Substitutions in an antibody Fv against a YecH family protein

The target is a YecH family protein from Planctomycetota: MVHGHDVLTMMADAGRSYTRAELVAAIHERFGPEARFHTCSAEGMTAAQLVDFLESRRKFIEEGGKVRTERDRICGHGDG

The starting Fv, numbered sequentially along each of its heavy and light chains: VH: DVQLQESGPGLVKPSQSLSLTCTVTGYSITKSVFWNWIRQFPGNELEWMGYINNDGGASYNPSLKSRISITRDTSKNQFFLQLNPVTTEDTATYYCARIVLSPFIIDYWGQGTLVTVSA VL: DIKMTQSPSLMSASPGEKVTMTCSASSSIDDVYWYQQKPRSSPKPWIYLTSNLASGVPARFSGSGSGTSYSLTISSMEAEDAATYYCQQGYDLPYTFGAGTKLEIK

Computed backbone of the complex, before any changes:
């Protein structure tokens, strides 16, 4: 399983904002469409579930219907 | 309307297996949520036991030390708990419950079924 | 595992009285979840993500906190609020609950 940190790191390294559809597609491209994701908070998520989970836990900077993150906002525990 | 109902034997002998069924109506167990077992001991302490996700993967409380298995039958819209072997310390009211991940909430609980482990 | 400690274990309040109960975590968490349980009933979701009221919860309830320290407040006690309240963390698996605060009406 892929850690949710790796997705947040991918977003921070890209330095851009994503719509939900763009983000799910980027995750599928980077980690494979069959990948499953975990955080300290939950296991066995699909890419779409992970994105919704991270949004609900306020892990994104939200900007005009798009989301991004910054490297200094990624914590090592419970991020997901 | 989503409803969860636990069923199974109310009395189990020590060293045997505890098996419970949760029957879900009004919602498909393959939808984008997680299905849980939670128990409440005499004295009212609650313990999360584990869940099965919408595609059949399970996550367990480490305190149950591989005694636990959670499985499902999607054709019957049911999921199951097996705890083996049991001791008298496993006497509790067992609940099945739904977790919605966005937002995170355990929103529907079954009515609970008391399981007594006694010789 | 994150231990959730609730205080007090038992309290009483008269109708109209402000009630505050606390929940502390053994390490910093993001949010707390509260459940109400009445005798012979299953727990009901009450407050999620620290401060959001679950569906059907009266506006006299509120939740607050951050880090390791969280609280549930009833601005004016009603007889129907007599119940046991549990806090729960969903930050780190395994999910863990506090031992509960039993609230009685005087």
């Amino acid at each position: 399983m892929v850690h949710g940190h790796d997705v947040l790191t991918m977003m921070a390294d890209a330095g851009r904002s994503y719509t939900r559809a763009e983000l799910v597609a980027a995750i599928h491209e980077r980690f494979g469409p069959e990948a499953r994701f975990h955080t300290c908070s939950a296991e066995g998520m699909t890419a779409a579930q992970l994105v919704d989970f991270l949004e609900s836990r306020r892990k994104f900077i939200e900007e005009g219907g798009k989301v991004r993150t910054e490297r200094d906002r990624i914590c090592g525990h419970g991020d997901g | 309307d989503v409803q969860l109902q636990e069923s199974g034997p109310g009395l189990v002998k020590p060293s045997q297996s505890l098996s419970l069924t949760c029957t879900v109506t009004g919602y498909s167990i393959t939808k984008s949520v997680f299905w849980n077992w939670i128990r409440q001991f005499p004295g009212n302490e609650l313990e999360w036991m584990g869940y099965i996700n919408n595609d059949g993967g399970a996550s367990y409380n480490p305190s149950l030390k591989s005694r636990i298995s959670i499985t499902r039958d999607t054709s019957k819209n049911q999921f199951f708990l097996q705890l083996n072997p049991v001791t008298t310390e496993d006497t509790a009211t067992y609940y099945c419950a739904r977790i919605v991940l966005s937002p995170f909430i355990i929103d529907y609980w079954g009515q609970g079924t008391l399981v007594t482990v006694s010789a | 595992d994150i231990k959730m400690t609730q205080s007090p274990s038992l309290m009483s309040a008269s109708p109209g009285e402000k009630v505050t109960m606390t929940c502390s975590a053994s390490s910093s968490i993001d949010d707390v979840y509260w459940y109400q349980q009445k005798p012979r009933s299953s727990p009901k979701p009450w407050i999620y993500l620290t401060s959001n009221l679950a569906s059907g919860v009266p506006a006299r309830f509120s939740g607050s906190g951050s880090g390791t320290s969280y609280s549930l407040t009833i601005s004016s006690m009603e007889a129907e609020d007599a119940a046991t309240y549990y806090c729960q963390q969903g930050y780190d698996l395994p999910y863990t609950f506090g031992a509960g605060t039993k609230l009685e009406i005087k």

All structures and changes in binding described here are predictions, with no measurement behind them.

Design 1. Light D31S with light L93T is predicted to impair binding severely. Light Asp31 has no stable partner in the starting complex, but light Leu93 lies against target Ser41, Ala42 and Glu43 and makes a main-chain hydrogen bond with target Cys40. The variant cannot be placed reliably. A shorter, more polar threonine may cover that stretch poorly, though its effect cannot be separated from that of the serine.

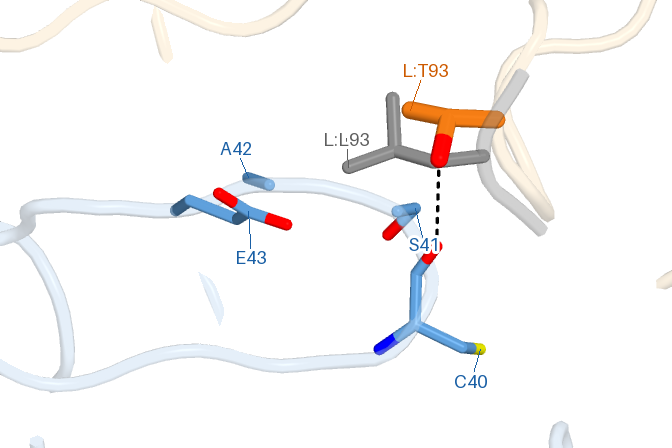
Light L93T beside target Cys40, Ser41, Ala42 and Glu43, with the old side chain in gray, the new one in orange and target residues in blue. In every panel, a dashed line is a polar contact in that particular model; some don't hold up in repeat predictions, and the text doesn't count them.

Design 2. Heavy Y51A with heavy P103S is expected to reduce affinity sharply. Heavy Tyr51 hydrogen-bonds to the backbone of target Glu43, while heavy Pro103 only grazes target Ser56. The new binding geometry is uncertain, but alanine cannot supply the tyrosine's hydroxyl, and replacing the proline could loosen CDR-H3.

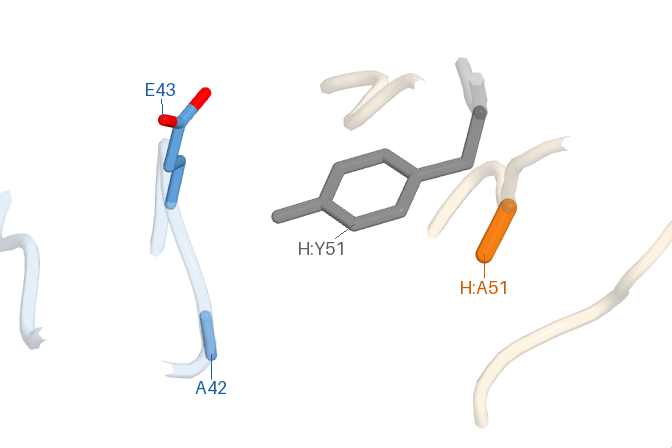
Heavy Y51A with target Ala42 and Glu43.

Design 3. Pairing heavy N53L with light D30I is predicted to weaken binding greatly. In the incumbent, heavy Asn53 hydrogen-bonds to the backbone of target Gly44, and light Asp30 forms a salt bridge with target Arg57. Neither aliphatic replacement can make such a bond. Without a trustworthy model of the complex, however, we cannot say that both losses matter.

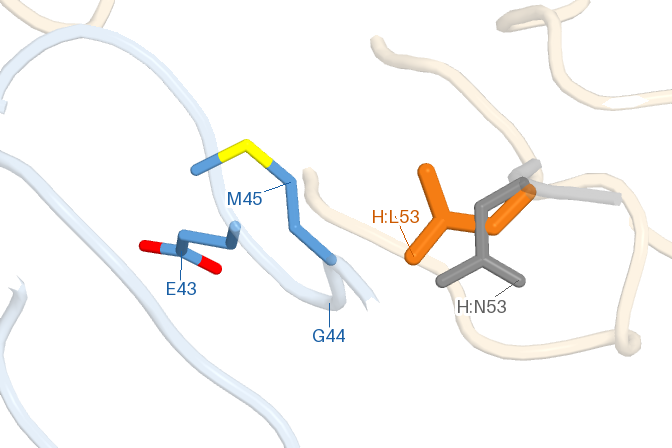
Heavy N53L, overlaid on the incumbent's pose, near target Glu43, Gly44 and Met45.

Design 4. Heavy Y51R and heavy S59R together are expected to hurt. Both original residues engage target Glu43: the tyrosine bonds to its backbone, and the serine bonds to it and rests against it. Arginines look attractive beside a glutamate, yet no dependable pose emerges. Long, like-charged side chains may simply crowd each other here.

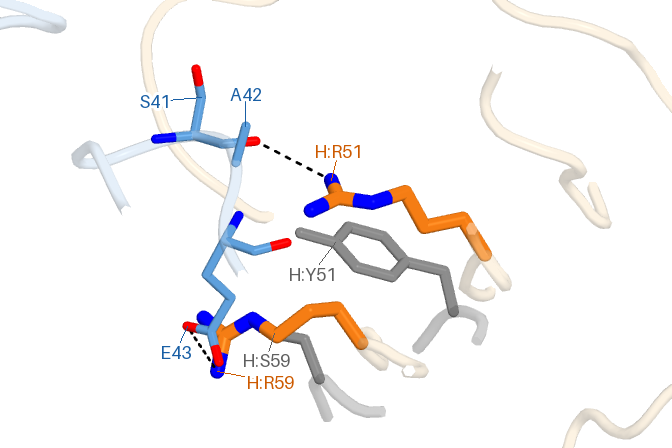
Heavy Y51R and S59R with target Ser41, Ala42 and Glu43.

Design 5. Heavy F34H with light Y91S is predicted to impair binding. Heavy Phe34 skims target residues Ala42 to Met45 and Gln49. Light Tyr91 holds target Ser41 through its backbone and leans on target His77. Serine retains those backbone groups, so lost aromatic surface is a plausible cost, as is the added polarity at heavy position 34, but the new contacts are unresolved.

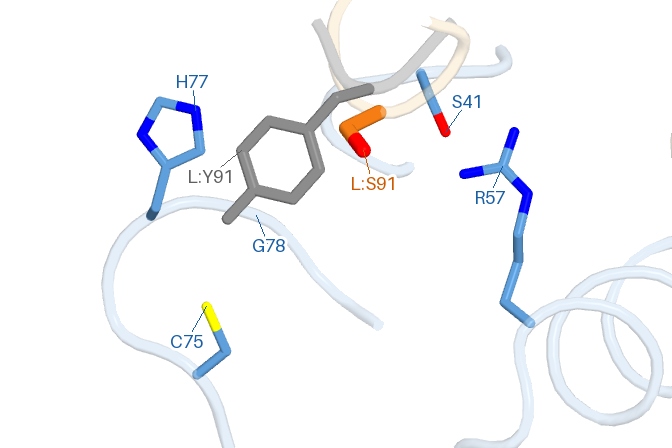
Light Y91S among target Ser41, Arg57, Cys75, His77 and Gly78.

Design 6. The combination of heavy F34I and light D92V is expected to reduce affinity. Like heavy Phe34, light Asp92 makes only glancing contacts, in its case with target Cys40, Ser41 and His77. Such slight contacts do not explain the result, and the variant gives no reliable structure to inspect.

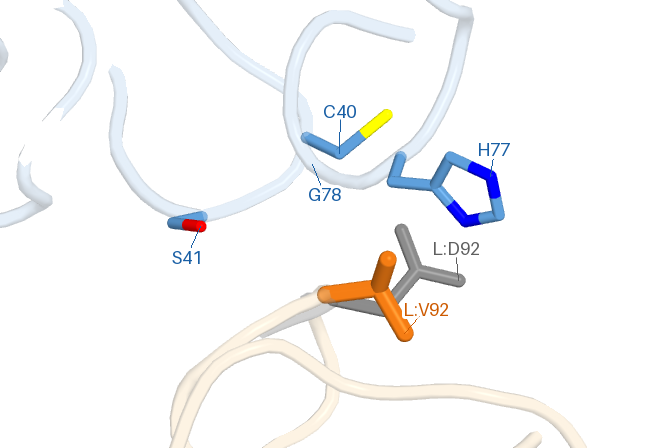
Light D92V near target Cys40, Ser41, His77 and Gly78.

Design 7. Heavy F104R with light L49F is predicted to weaken binding. Heavy Phe104 brushes target Arg57, and light Leu49 brushes target Ser56 and Arg57. The variant's placement is uncertain. An arginine facing Arg57 may be repelled, and the bulkier light-chain residue could add a steric cost.

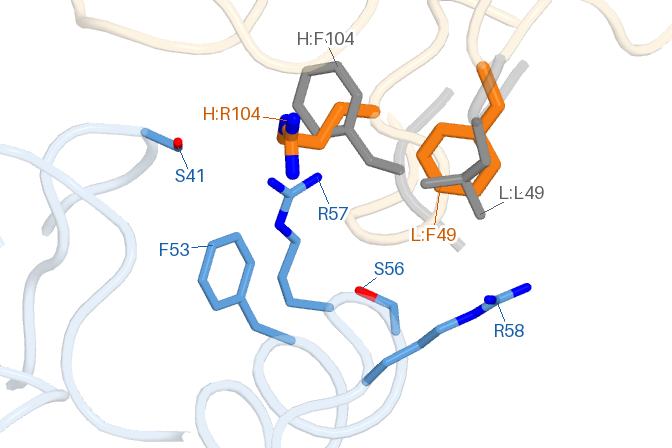
Heavy F104R and light L49F with target Ser41, Phe53, Ser56, Arg57 and Arg58.

Design 8. Introducing heavy D55Y and light L93R is expected to hurt. Tyrosine removes the charge with which heavy Asp55 pairs with target Arg36, and arginine replaces the compact leucine lying across target Ser41 to Glu43. Either could be responsible, and there is no convincing pose to help decide.

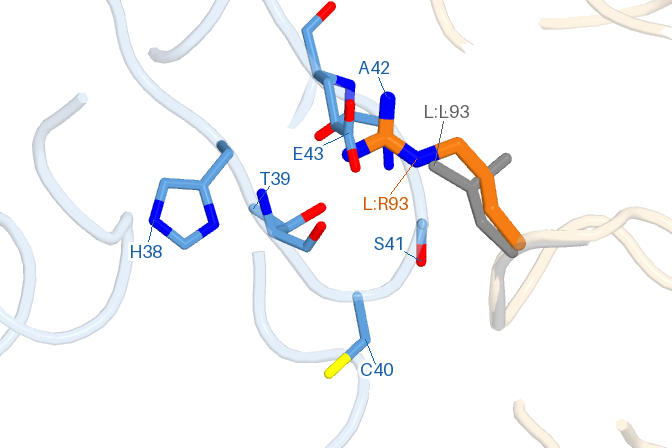
Light L93R, superimposed on the incumbent's pose, along target His38 to Glu43.

Design 9. Heavy S59D with light D31N is expected to reduce affinity. Heavy Ser59 hydrogen-bonds to target Glu43, so an aspartate there would bring like charges together. That seems the simpler explanation, since light Asp31 has no persistent contact in the incumbent, but the variant is too poorly placed to confirm it.

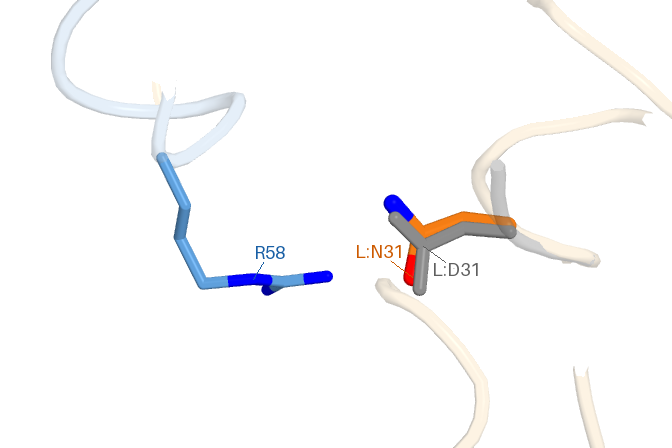
Light D31N, laid onto the incumbent's pose, with target Arg58.

Design 10. Heavy Y51K with heavy S102H is predicted to impair binding. The incumbent uses heavy Tyr51 on the backbone of target Glu43, while heavy Ser102 sits against target Asp52 and bonds to its backbone. The replacements' contacts cannot be assigned. Alanine, arginine and lysine at heavy position 51 have now all appeared in poorer designs, which suggests a preference for tyrosine, although each came with another substitution.

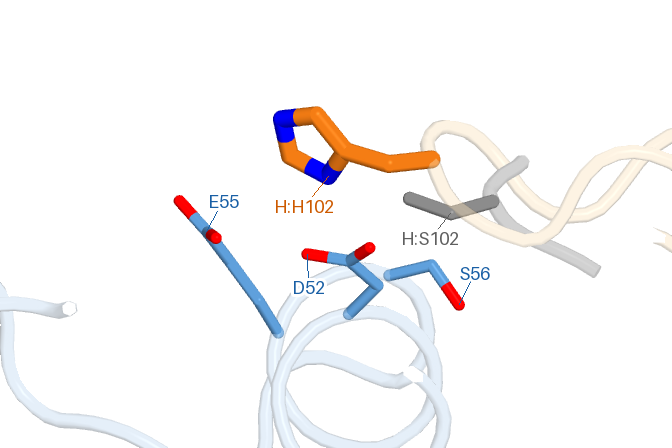
Heavy S102H beside target Asp52, Glu55 and Ser56.

Design 11. Heavy S59T with light D92K is predicted to improve binding. Heavy Thr59 still rests on target Glu43 but gives up the serine's hydrogen bond, so that bond appears dispensable. Light Lys92 grazes target Cys40, Ser41 and His77, just as the aspartate did. The extra methyl group or the charge reversal may help, but the contacts show no clear cause. Both substitutions pass into the new incumbent.

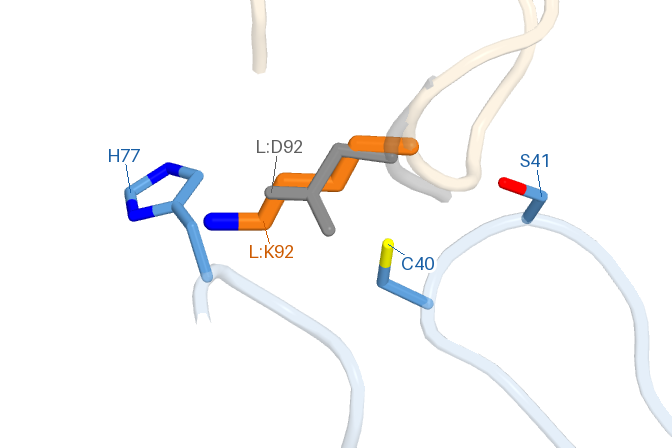
Light D92K near target Cys40, Ser41 and His77.

Design 12. Heavy F34M with heavy N54H is expected to leave affinity about the same. Heavy Phe34 now sits against target Met45, whereas methionine only skims target Glu43, Met45 and Gln49. Heavy His54 preserves the asparagine's hydrogen bond to target Gln49 and adds packing there, while heavy Phe104 loses its packing against target Arg57. Gains and losses may roughly cancel, and the incumbent stays.

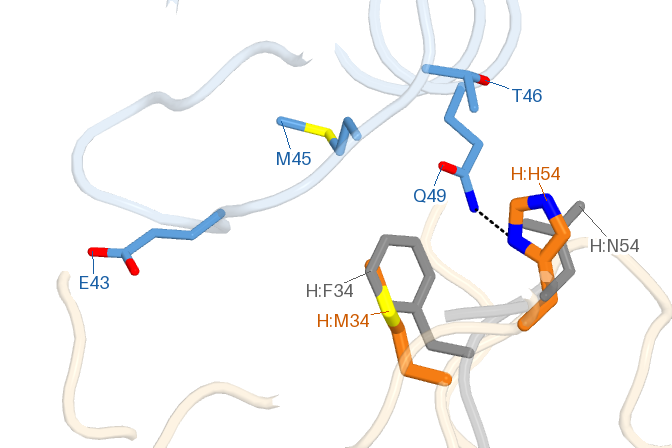
Heavy F34M and N54H with target Glu43, Met45, Thr46 and Gln49.

Design 13. Heavy K31G together with heavy N54D is predicted to strengthen binding. Heavy position 31 has no lasting target contact as either lysine or glycine. Heavy position 54 exchanges its hydrogen bond to target Gln49 for a salt bridge with target Arg36, and neighboring heavy Asp55 gains packing against the same arginine. An acidic patch around Arg36 is a plausible source of the gain, though removing the lysine's charge could contribute. This design becomes the incumbent.

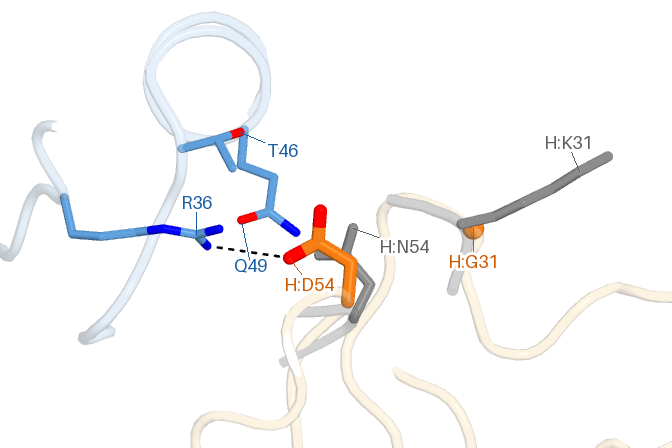
Heavy N54D and K31G with target Arg36, Thr46 and Gln49.

Design 14. Heavy L101V with light L93R is expected to reduce affinity. Heavy Val101 remains against target Gln49 but lacks the leucine's backbone hydrogen bond to target Ser56. Light Arg93 keeps the old contacts and adds hydrogen bonds to the backbone of target Thr39 and Cys40, plus a salt bridge with target Glu43. Elsewhere, heavy Thr59 gains a hydrogen bond to Glu43, heavy Phe104 replaces heavy Phe34 against target Ala42, and heavy Asn53 loses a bond to Gln49. The new polar contacts may not repay the cost of desolvating an arginine and the losses on the heavy chain.

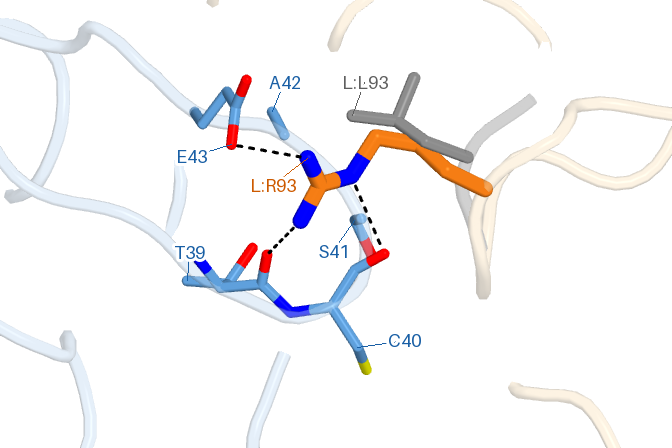
Light L93R along target Thr39, Cys40, Ser41, Ala42 and Glu43.

Design 15. Heavy F34G with light G90R is expected to hurt badly. Heavy Phe34 lies against target Ala42 in the incumbent, and the backbone of light Gly90 hydrogen-bonds to target Arg57. No credible pose is found for the variant. Removing the ring probably leaves a cavity, while the arginine would bring bulk and positive charge close to Arg57.

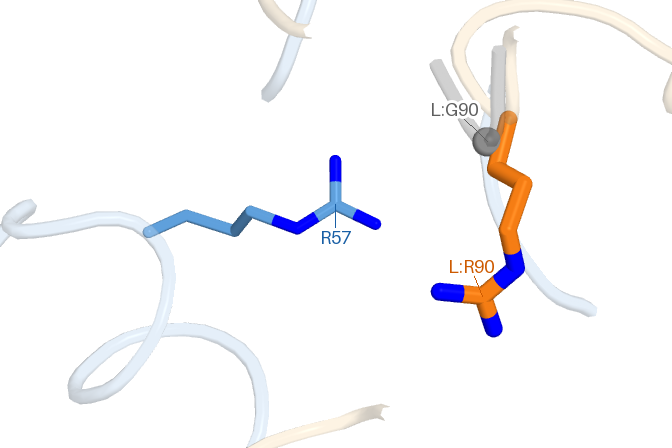
Light G90R, overlaid on the incumbent's pose, with target Arg57.

Design 16. Heavy S102F and heavy F104W are predicted to weaken binding. Heavy position 102 shifts its packing from target Asp52 to Glu55 and Ser56. Heavy Trp104 settles against target Ala42 and Phe53, where the phenylalanine only brushed target Ser56 and Arg57. Heavy Asp54 gains a hydrogen bond to target Gln49, but heavy Asn53 loses its own, and heavy Phe34 loses its packing on Ala42. The larger rings may make their contacts at the expense of the neighboring loops.

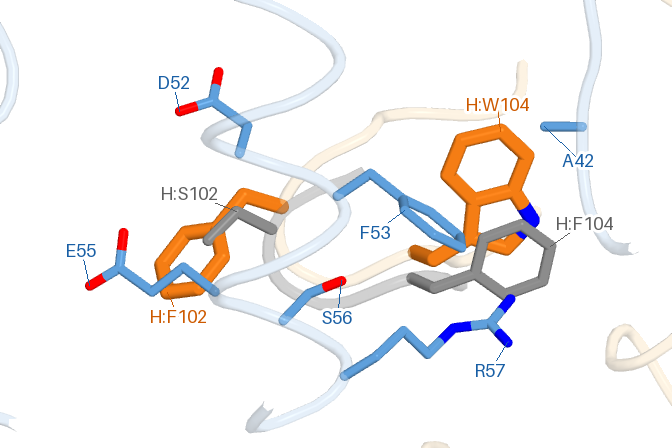
Heavy F104W and S102F among target Ala42, Asp52, Phe53, Glu55, Ser56 and Arg57.

Design 17. Heavy L101F with light D30I is expected to enhance affinity greatly. Heavy Phe101 keeps the packing against target Gln49 and extends it to target Met45. The backbone hydrogen bond to target Ser56 passes from heavy position 101 to heavy Phe104, and heavy Ser102 no longer rests on target Asp52. Light Ile30 gives up the salt bridge with target Arg57 and only grazes target Arg57, Arg58 and Asp79. An aromatic ring against methionine is the likelier source of the gain, although neither substitution is tested alone. Both are carried forward. Since D30I is tolerated here, suspicion in design 3 shifts toward heavy N53L.

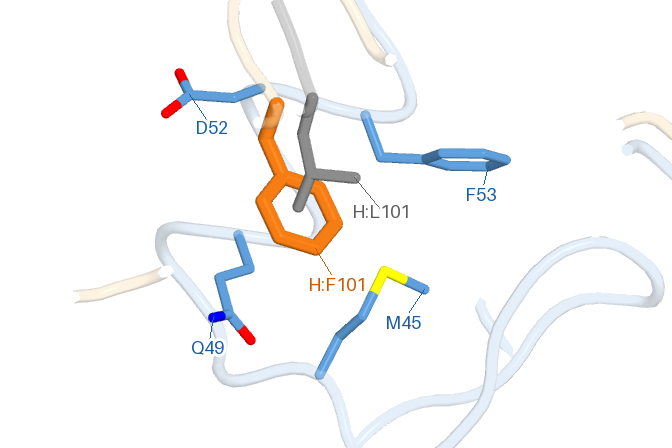
Heavy L101F with target Met45, Gln49, Asp52 and Phe53.

Design 18. Heavy F101V with light L93R is predicted to impair binding severely. Valine removes the ring spanning target Met45 and Gln49, and arginine again replaces the leucine over target Ser41 to Glu43. The same residues gave a defined complex in design 14, but with light Ile30 present the placement is unreliable. Lost hydrophobic packing at either site could contribute, and the incumbent is retained.

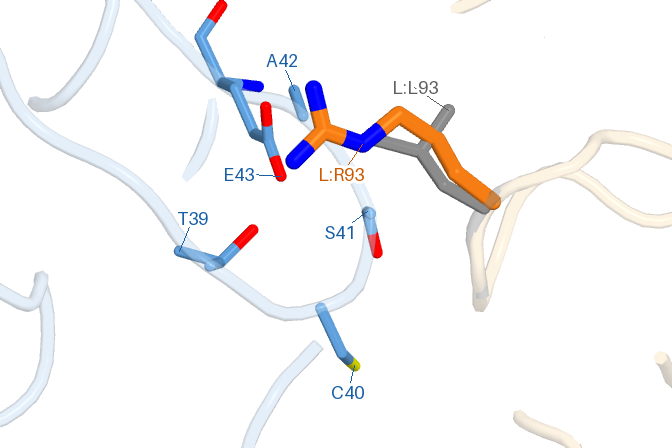
Light L93R, superimposed on the incumbent's pose, beside target Thr39 to Glu43.

The best design overall is design 17, which is predicted to bind far more strongly than the starting Fv and has a confidently modelled interface. It carries heavy K31G, N54D, S59T and L101F, together with light D30I and D92K.

Its sequence is: VH: DVQLQESGPGLVKPSQSLSLTCTVTGYSITGSVFWNWIRQFPGNELEWMGYINDDGGATYNPSLKSRISITRDTSKNQFFLQLNPVTTEDTATYYCARIVFSPFIIDYWGQGTLVTVSA VL: DIKMTQSPSLMSASPGEKVTMTCSASSSIIDVYWYQQKPRSSPKPWIYLTSNLASGVPARFSGSGSGTSYSLTISSMEAEDAATYYCQQGYKLPYTFGAGTKLEIK

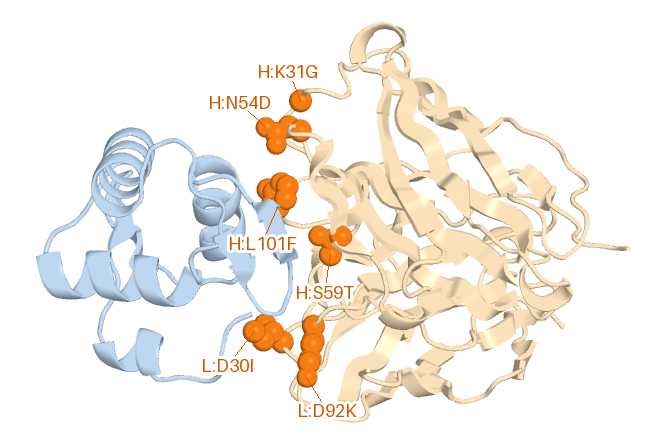
The whole final complex, with the target in pale blue, the binder in pale orange and side chains that differ from the start as orange spheres.

The predictions favor a binder that satisfies the target's backbone from Cys40 to Gly44. Light Gly90, Tyr91 and Leu93 engage this stretch through their own main chain, while light Tyr95, heavy Tyr51 and heavy Asn53 use polar side chains. Uncharged packing from light Leu93, heavy Phe34 and a small residue such as threonine at heavy position 59 covers the same segment.

Around it, they favor phenylalanine at heavy position 101 against target Met45 and Gln49, and at heavy position 104 against target Phe53, with heavy Ser32 and Asn53 hydrogen-bonding to Gln49. Aspartates at heavy positions 54 and 55 suit target Arg36. Light Asp31 pairs with target Arg58 in the final model, whereas the salt bridge from light position 30 can be spared in that design.

Because the substitutions came in pairs, the warnings are inferences. The predictions disfavor replacing heavy Tyr51 or light Leu93, putting a charge at heavy position 59, stripping the side chain from heavy position 34, bringing arginine near target Arg57, and enlarging heavy positions 102 and 104 together. Even substitutions that add contacts can lower predicted affinity when existing ones are lost along the way.